Biochemist: An isoleucine on a target helix lies against three hydrophobic side chains of our starting antibody Fv. The target is a carrier domain-containing protein from the Terrabacteria group.

Its sequence is: MQRKQEIQEIVKNYIGTRISLDDLDEEINIFEEGLVNSLFAIELMTFLEKAFAIKVGMDDLDMSYYRSIHAIADFVMRKEAEGVV

The starting Fv is: VH: EVQLVESGGGLVQPGGSLRLSCAASGFTLNDSIMNWVRQAPGKGLEWVGEIFGFFEYATTHYAESVKGRFTISRDDSKNSLYLQMNSLKTEDTAVYYCARPGEFDFETFTINNEDFPWGQGTTVTVSS VL: DIVMTQTPLSLSVTPGQPASISCKSSQSLVSYFGDTYLNWVLQKPGQSPQRLIYEVSNRDSGVPDRFSGSGSGTDFTLKISRVEAEDVGVYYCMQDFSFMTFGQGTKLEIK

Co-folded model of the target and the binder:
Amino acid sequence: MQRKQEIQEIVKNYIGTRISLDDLDEEINIFEEGLVNSLFAIELMTFLEKAFAIKVGMDDLDMSYYRSIHAIADFVMRKEAEGVV
Amino acid sequence: EVQLVESGGGLVQPGGSLRLSCAASGFTLNDSIMNWVRQAPGKGLEWVGEIFGFFEYATTHYAESVKGRFTISRDDSKNSLYLQMNSLKTEDTAVYYCARPGEFDFETFTINNEDFPWGQGTTVTVSS
Amino acid sequence: DIVMTQTPLSLSVTPGQPASISCKSSQSLVSYFGDTYLNWVLQKPGQSPQRLIYEVSNRDSGVPDRFSGSGSGTDFTLKISRVEAEDVGVYYCMQDFSFMTFGQGTKLEIK
Repeated sequence: MQRKQEIQEIVKNYIGTRISLDDLDEEINIFEEGLVNSLFAIELMTFLEKAFAIKVGMDDLDMSYYRSIHAIADFVMRKEAEGVV
Repeated sequence: EVQLVESGGGLVQPGGSLRLSCAASGFTLNDSIMNWVRQAPGKGLEWVGEIFGFFEYATTHYAESVKGRFTISRDDSKNSLYLQMNSLKTEDTAVYYCARPGEFDFETFTINNEDFPWGQGTTVTVSS
Repeated sequence: DIVMTQTPLSLSVTPGQPASISCKSSQSLVSYFGDTYLNWVLQKPGQSPQRLIYEVSNRDSGVPDRFSGSGSGTDFTLKISRVEAEDVGVYYCMQDFSFMTFGQGTKLEIK
């Protein structure tokens, strides 16, 4: 629970560099609502790799993983659990 | 060599429908950000929409002026992009261009934007 | 939507003289990683648009070095050091930071 909240805060601050945080809750689909474009999706994946030391690959190109702050946090937690080598 | 060739333009009445095609060669649409851009007679360039994404996960976005009326799709097997235009209005009269502002590079996980090919355009006239 | 505002909208230049076009965006075009998503596009008479400059100052392949771009944040400039007859057309600034929007265009003519 606390880890998910930490991830959400980091992701929210990142998204805030692109759009206003006043209108952003954790469940809003940022792509479907037209808040960000598809180029942002690639930038986001790069940000997640660097911020959380995870690897985003071919199998992770499902846009539903990135649709909201909540979904992104779930994705990051799953990738963190997978990435222990 | 990279080429984009639009087709399907013509004369249509208000409320009508028209489907534009953009045939691509020299690159794969599946890896590309593809845009439709239009230009009304004597006016500037106006973005219409985009399609980007991999395989079945492609997403589309539209300018507010066409949202709900226009649909962008692609057929990866034919390497072709489409613009389905419904409920056409006189203000939709324009030359319609397809263009590729970027191409995803899976090895670097980045967008390659070193070129920006455009097609020749196809003319849509909406007139009663 | 990000609004792009160009000045001037029309420019008449004697061959061999410089030209300068200003573009202002309604918000910063700078990404988290420091890239700036500002482009310059030229449409010559009877032709499709073609990009001249990407990411503020990078010339596309084949673009003469008399074209240069500069600026930061929200304020950008395209300069042509010596205008030639082949430079006539309409110049657009364009952002692709958030979808894609164009300035109104600047028509360049030779007097």

Structural biologist: That is I42. Target residues go unprefixed, while H: and L: mark the binder's heavy and light chains, each numbered sequentially. All structures and binding effects here are computed, not measured.

Biochemist: Does combining H:F106L, H:I111F and L:Y32D improve or worsen binding?

Structural biologist: It greatly worsens predicted binding. Originally H:F106 rests on M58, H:I111 on L39 and I42, and L:Y32 on Y14 and F47. The mutant has no reliable pose, so I cannot tell which of these largely hydrophobic contacts matters most. The start remains the working design.

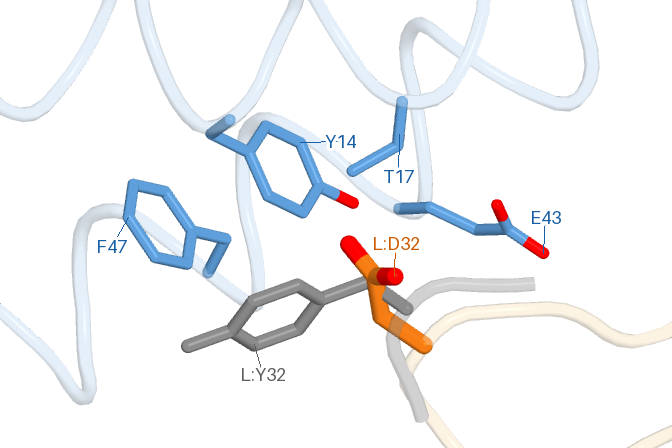
L:Y32D near Y14, T17, E43 and F47, with the old side chain gray, the new one orange and target residues blue. The close-ups each come from a single predicted structure, whose polar contacts are dashed; the text goes by what most predictions agree on, which may be fewer bonds.

Biochemist: Tell me plainly whether L:Q27D helps or harms binding.

Structural biologist: Neither, really, in the model. Both glutamine and aspartate lack a steady target contact at this CDR-L1 position, which may be why the charge is tolerated. The glutamine stays.

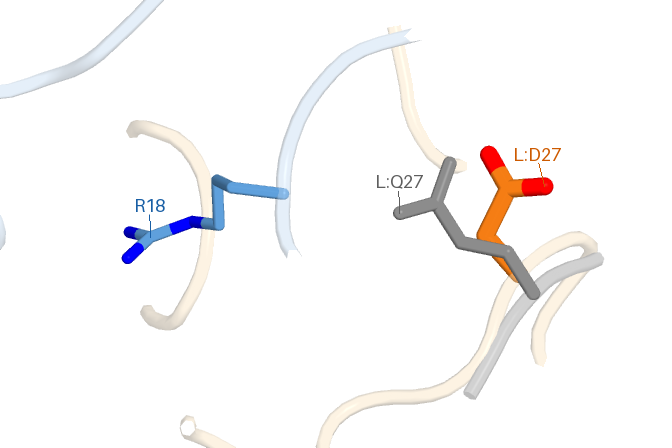
L:Q27D, shown with target R18.

Biochemist: How do H:F52Y, H:F54K and L:D96E together affect recognition?

Structural biologist: Predicted recognition suffers badly, and they are dropped. In CDR-H2, H:F52 lies against S38 and I42, and H:F54 against L61, while L:D96 grazes N37 and L39. The mutant cannot be placed confidently. A hydroxyl and a charge may suit those nonpolar contacts poorly, but no edit is isolated.

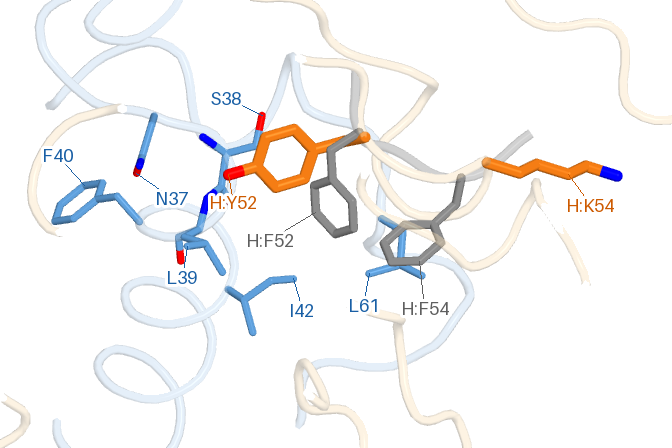
H:F52Y and H:F54K laid onto the earlier pose, near S38, I42 and L61.

Biochemist: Does H:E50R with H:Y57Q raise, lower or preserve binding?

Structural biologist: It lowers computed binding sharply, leaving no trustworthy pose. H:E50 hydrogen-bonds to the side chain and backbone of S38, and H:Y57 leans on D62. Arginine cannot replace glutamate as an acceptor, a plausible cause, though the lost ring may also count. Neither edit stays.

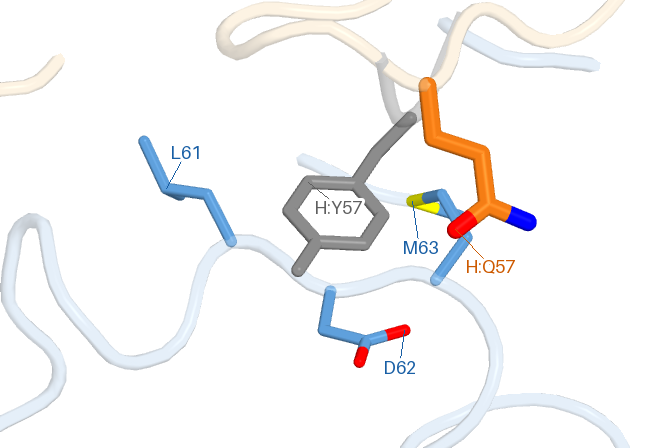
H:Y57Q laid onto the earlier pose, near L61, D62 and M63.

Biochemist: Tell me whether L:D96L affects binding.

Structural biologist: It seems to: predicted binding improves. The CDR-L3 aspartate only brushes N37 and L39, whereas leucine packs against L39 and its backbone hydrogen-bonds to N37. A nonpolar neighbour probably suits L39 better than a carboxylate. L:D96L joins the working design.

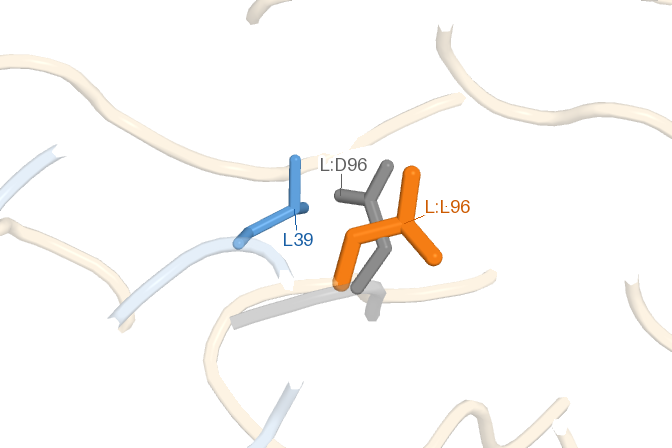
L:D96L beside target L39.

Biochemist: How does L:F33L alter the interaction?

Structural biologist: The modelled interaction is greatly diminished. The CDR-L1 phenylalanine spans E43, T46 and F47 along a helix, and with leucine no dependable pose emerges. I infer that this surface needs the broad ring, which is retained.

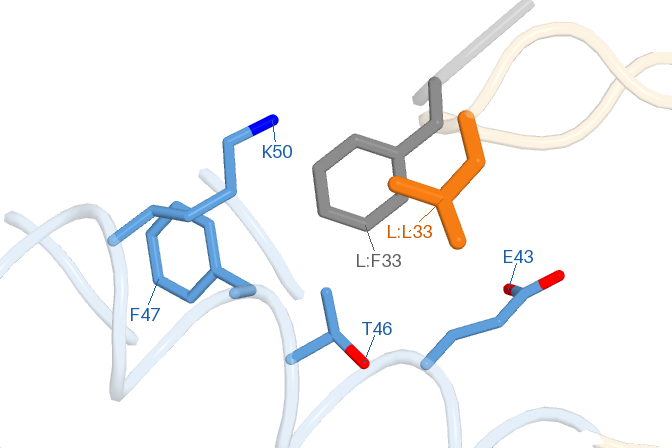
L:F33L near E43, T46, F47 and K50.

Biochemist: Can you tell me whether H:E56T improves or worsens binding?

Structural biologist: It improves predicted binding and is carried forward. Glutamate has no steady contact, while threonine lightly touches L61 and D62. Nearby, H:F54 gains I42 and H:F55 gains M58. Removing a negative charge near D62 may let CDR-H2 settle closer.

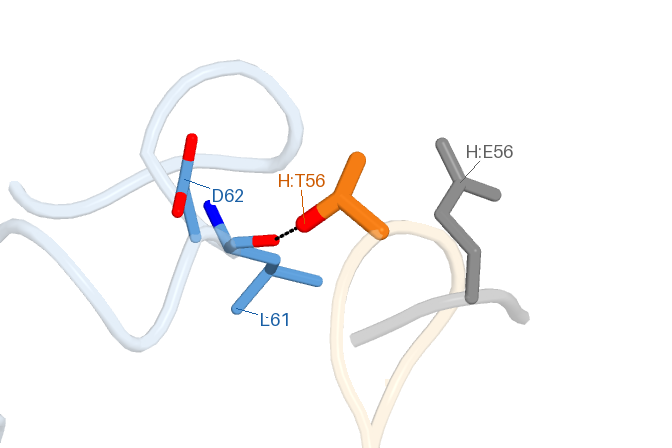
H:E56T near L61 and D62, with the old binder laid onto the new pose.

Biochemist: Does L:Y32N help or harm?

Structural biologist: It harms computed binding severely, so tyrosine stays. Asparagine keeps Y14 and hydrogen-bonds to T17, but loses F47. Elsewhere, L:L96 leaves L39, and H:F55 and H:F109 trade M58 for D62 and M45, respectively. The new bond apparently cannot repay the lost aromatic packing.

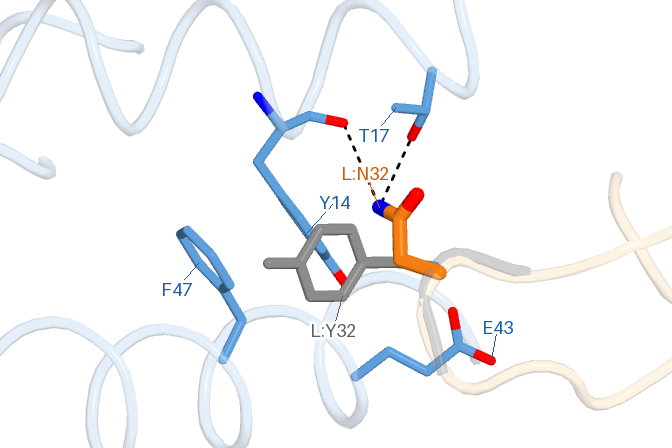
L:Y32N near Y14, T17, E43 and F47.

Biochemist: Help me understand what H:Y57L with L:S31K does to recognition.

Structural biologist: Recognition suffers heavily in the prediction. L:S31 skims R18 and E43; lysine makes a salt bridge with E43 but brings like charge close to R18. H:Y57, which now hydrogen-bonds to E32 and rests on M63, becomes a leucine that scarcely reaches M63. H:F55 also shifts, and H:I33 and H:F104 lose contacts. Either edit could be responsible, and neither is kept.

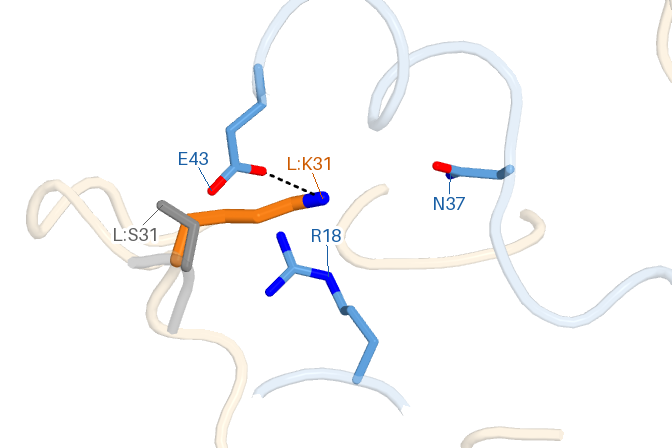
L:S31K near R18, N37 and E43.

Biochemist: Does L:Y32F raise, lower or preserve binding?

Structural biologist: It lowers predicted binding and is set aside. The ring still meets Y14 and F47 and adds T17, although H:F55 loses M58 and L:L96 loses L39. The hydroxyl seems to matter, but the local contacts don't show why.

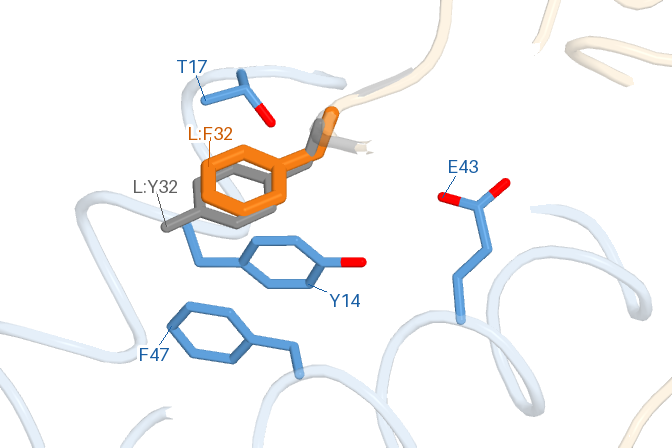
L:Y32F near Y14, T17, E43 and F47.

Biochemist: Does H:F104I affect binding?

Structural biologist: It doesn't appear to in the model. This CDR-H3 phenylalanine touches I42 and L61, and isoleucine keeps only I42. Other contacts rearrange, with H:F55 moving from M58 to A41 and M45. A smaller hydrophobe seems adequate, but the working design keeps phenylalanine.

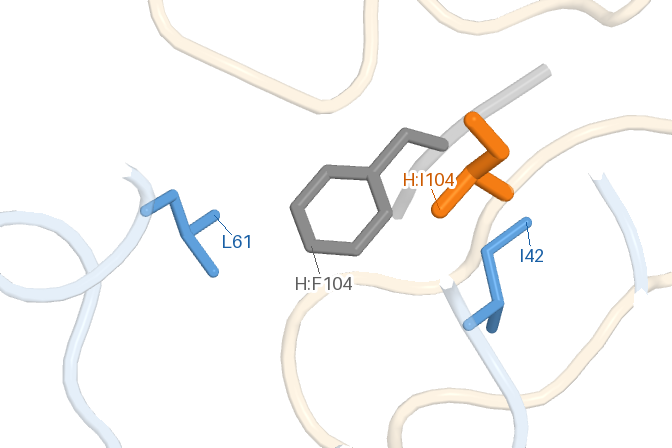
H:F104I beside I42 and L61.

Biochemist: State how L:Y32I alters the interaction.

Structural biologist: The computed interaction is diminished. Isoleucine holds Y14 but not F47. L:Y37 picks up E43, while H:F55 loses M58 and L:L96 loses L39. The branched side chain probably lacks the reach of tyrosine, which stays.

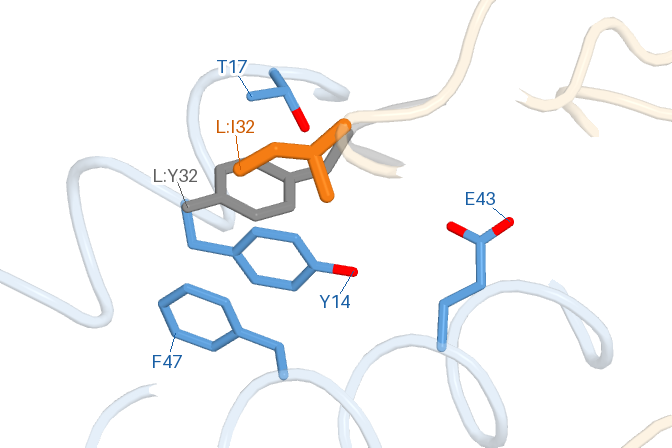
L:Y32I near Y14, T17, E43 and F47.

Biochemist: Does H:T56P improve or worsen binding?

Structural biologist: It worsens predicted binding. Threonine grazes L61 and D62, proline only D62, and H:F55 comes off M58. Proline restricts the backbone and removes its amide hydrogen, either of which might disturb the loop. Threonine remains.

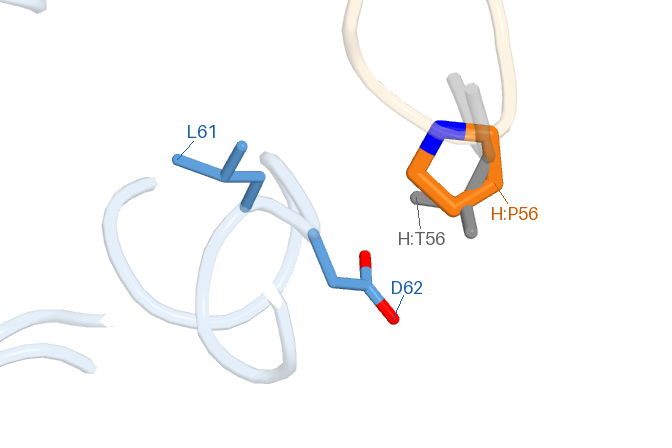
H:T56P beside L61 and D62.

Biochemist: Tell me plainly whether H:F54I, H:Y57P and H:F109L together help or harm.

Structural biologist: They help, by the prediction, and all enter the working design. Yet each position makes lighter contact. H:I54 only skims I42 and L61, and H:P57 loses the E32 hydrogen bond and grazes M63. H:L109 exchanges packing on V56, G57, M58 and L61 for glancing contacts with I42, T46, E49 and V56. Meanwhile H:F55 leaves M58 for A41, I42 and M45, and H:T56 now makes backbone-to-backbone hydrogen bonds with L61 and M63. A reseated CDR-H2 may explain the gain, though no single edit can take the credit.

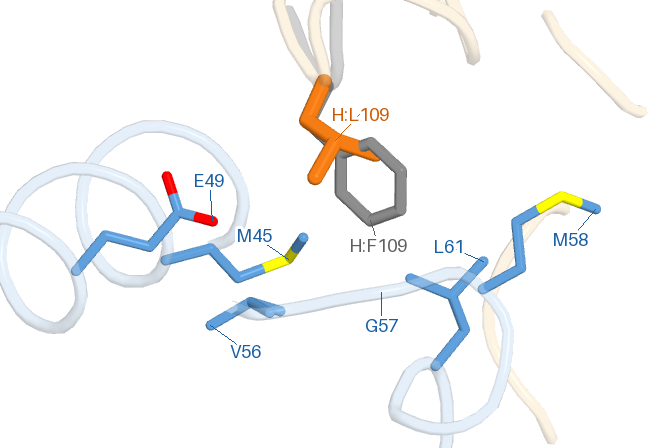
H:F109L near M45, E49, V56, G57, M58 and L61.

Biochemist: What happens to recognition with H:T56V and L:Y32F?

Structural biologist: Modelled recognition suffers, and both are dropped. Valine keeps the backbone bonds to L61 and M63, phenylalanine keeps Y14 and F47, and L:Y37 even gains a hydrogen bond to E43. The contacts don't explain the loss, though L:Y32F is also unfavorable alone.

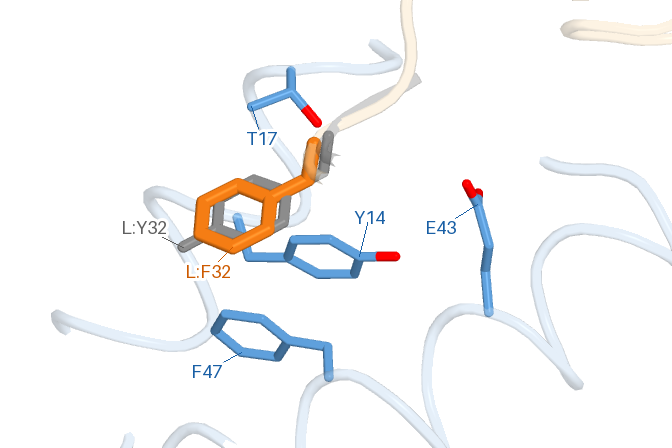
L:Y32F in the double mutant, near Y14, T17, E43 and F47.

Biochemist: Indicate whether L:Y32E raises, lowers or preserves binding.

Structural biologist: It lowers expected binding, so the working design stands. Glutamate touches Y14 and hydrogen-bonds to T17, and L:Y37 bonds to E43, but this position loses F47. As with asparagine, polar bonds seem a poor exchange for the ring.

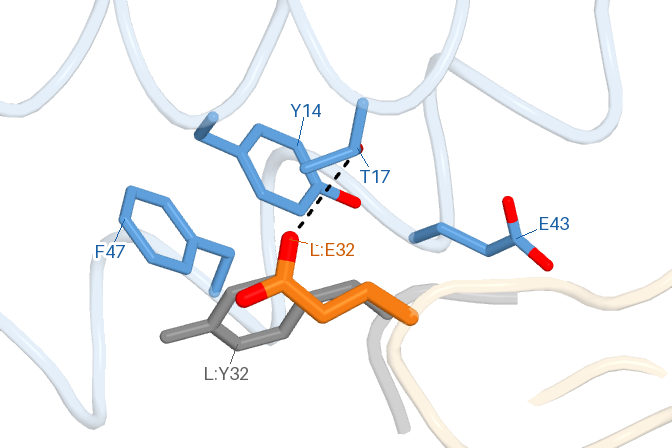
L:Y32E near Y14, T17, E43 and F47.

Biochemist: Does H:I54L with H:P57G affect binding?

Structural biologist: It seems to: predicted binding improves, and both are kept. Leucine packs against L61, which isoleucine only brushes, while glycine grazes M63 as proline does. H:T56 gains packing on D62, and H:T59 trades S38 and M63 for E32. Leucine's shape, glycine's flexibility or both may improve the fit.

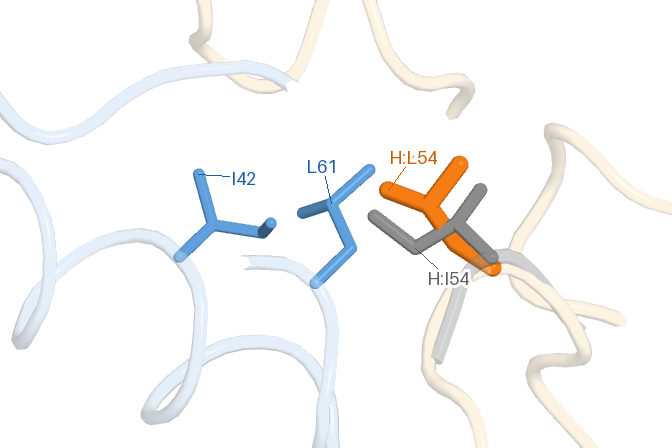
H:I54L beside I42 and L61.

Biochemist: Which design ranks best overall?

Structural biologist: That one, with far better predicted binding than the start and a confidently modelled interface. It carries H:F54L, H:E56T, H:Y57G, H:F109L and L:D96L.

Its sequence is: VH: EVQLVESGGGLVQPGGSLRLSCAASGFTLNDSIMNWVRQAPGKGLEWVGEIFGLFTGATTHYAESVKGRFTISRDDSKNSLYLQMNSLKTEDTAVYYCARPGEFDFETLTINNEDFPWGQGTTVTVSS VL: DIVMTQTPLSLSVTPGQPASISCKSSQSLVSYFGDTYLNWVLQKPGQSPQRLIYEVSNRDSGVPDRFSGSGSGTDFTLKISRVEAEDVGVYYCMQLFSFMTFGQGTKLEIK

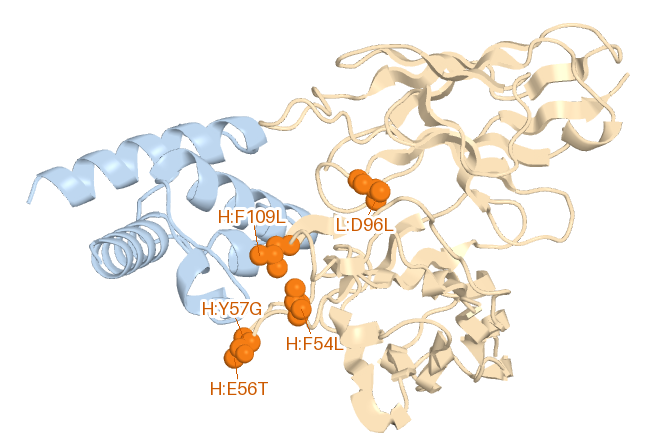
The final complex, with the target pale blue, the binder pale orange and side chains that differ from the start as orange spheres.

Biochemist: So what does this target want from a binder?

Structural biologist: The predictions favor hydrophobic cover over L39, I42, M45 and L61. H:F55 lies across A41, I42, M45, L61, M63 and Y66, supported by H:F52, H:L54, H:I111 and H:F104, where isoleucine also serves. Hydrogen bonds surround this patch: H:E50 to S38, H:H61 to F31, and the backbones of H:T56 to L61 and M63, L:L96 to N37 and L:F97 to R18.

They also favor the aromatic pair L:Y32 and L:F33 against F47, leucine over aspartate at L:96, and threonine over glutamate or proline at H:56. The smaller residues at H:54, H:57 and H:109 are supported only in combination. The models argue against replacing either of that aromatic pair, even conservatively or for an extra hydrogen bond, and, less certainly, against positive charge at H:50 or H:54.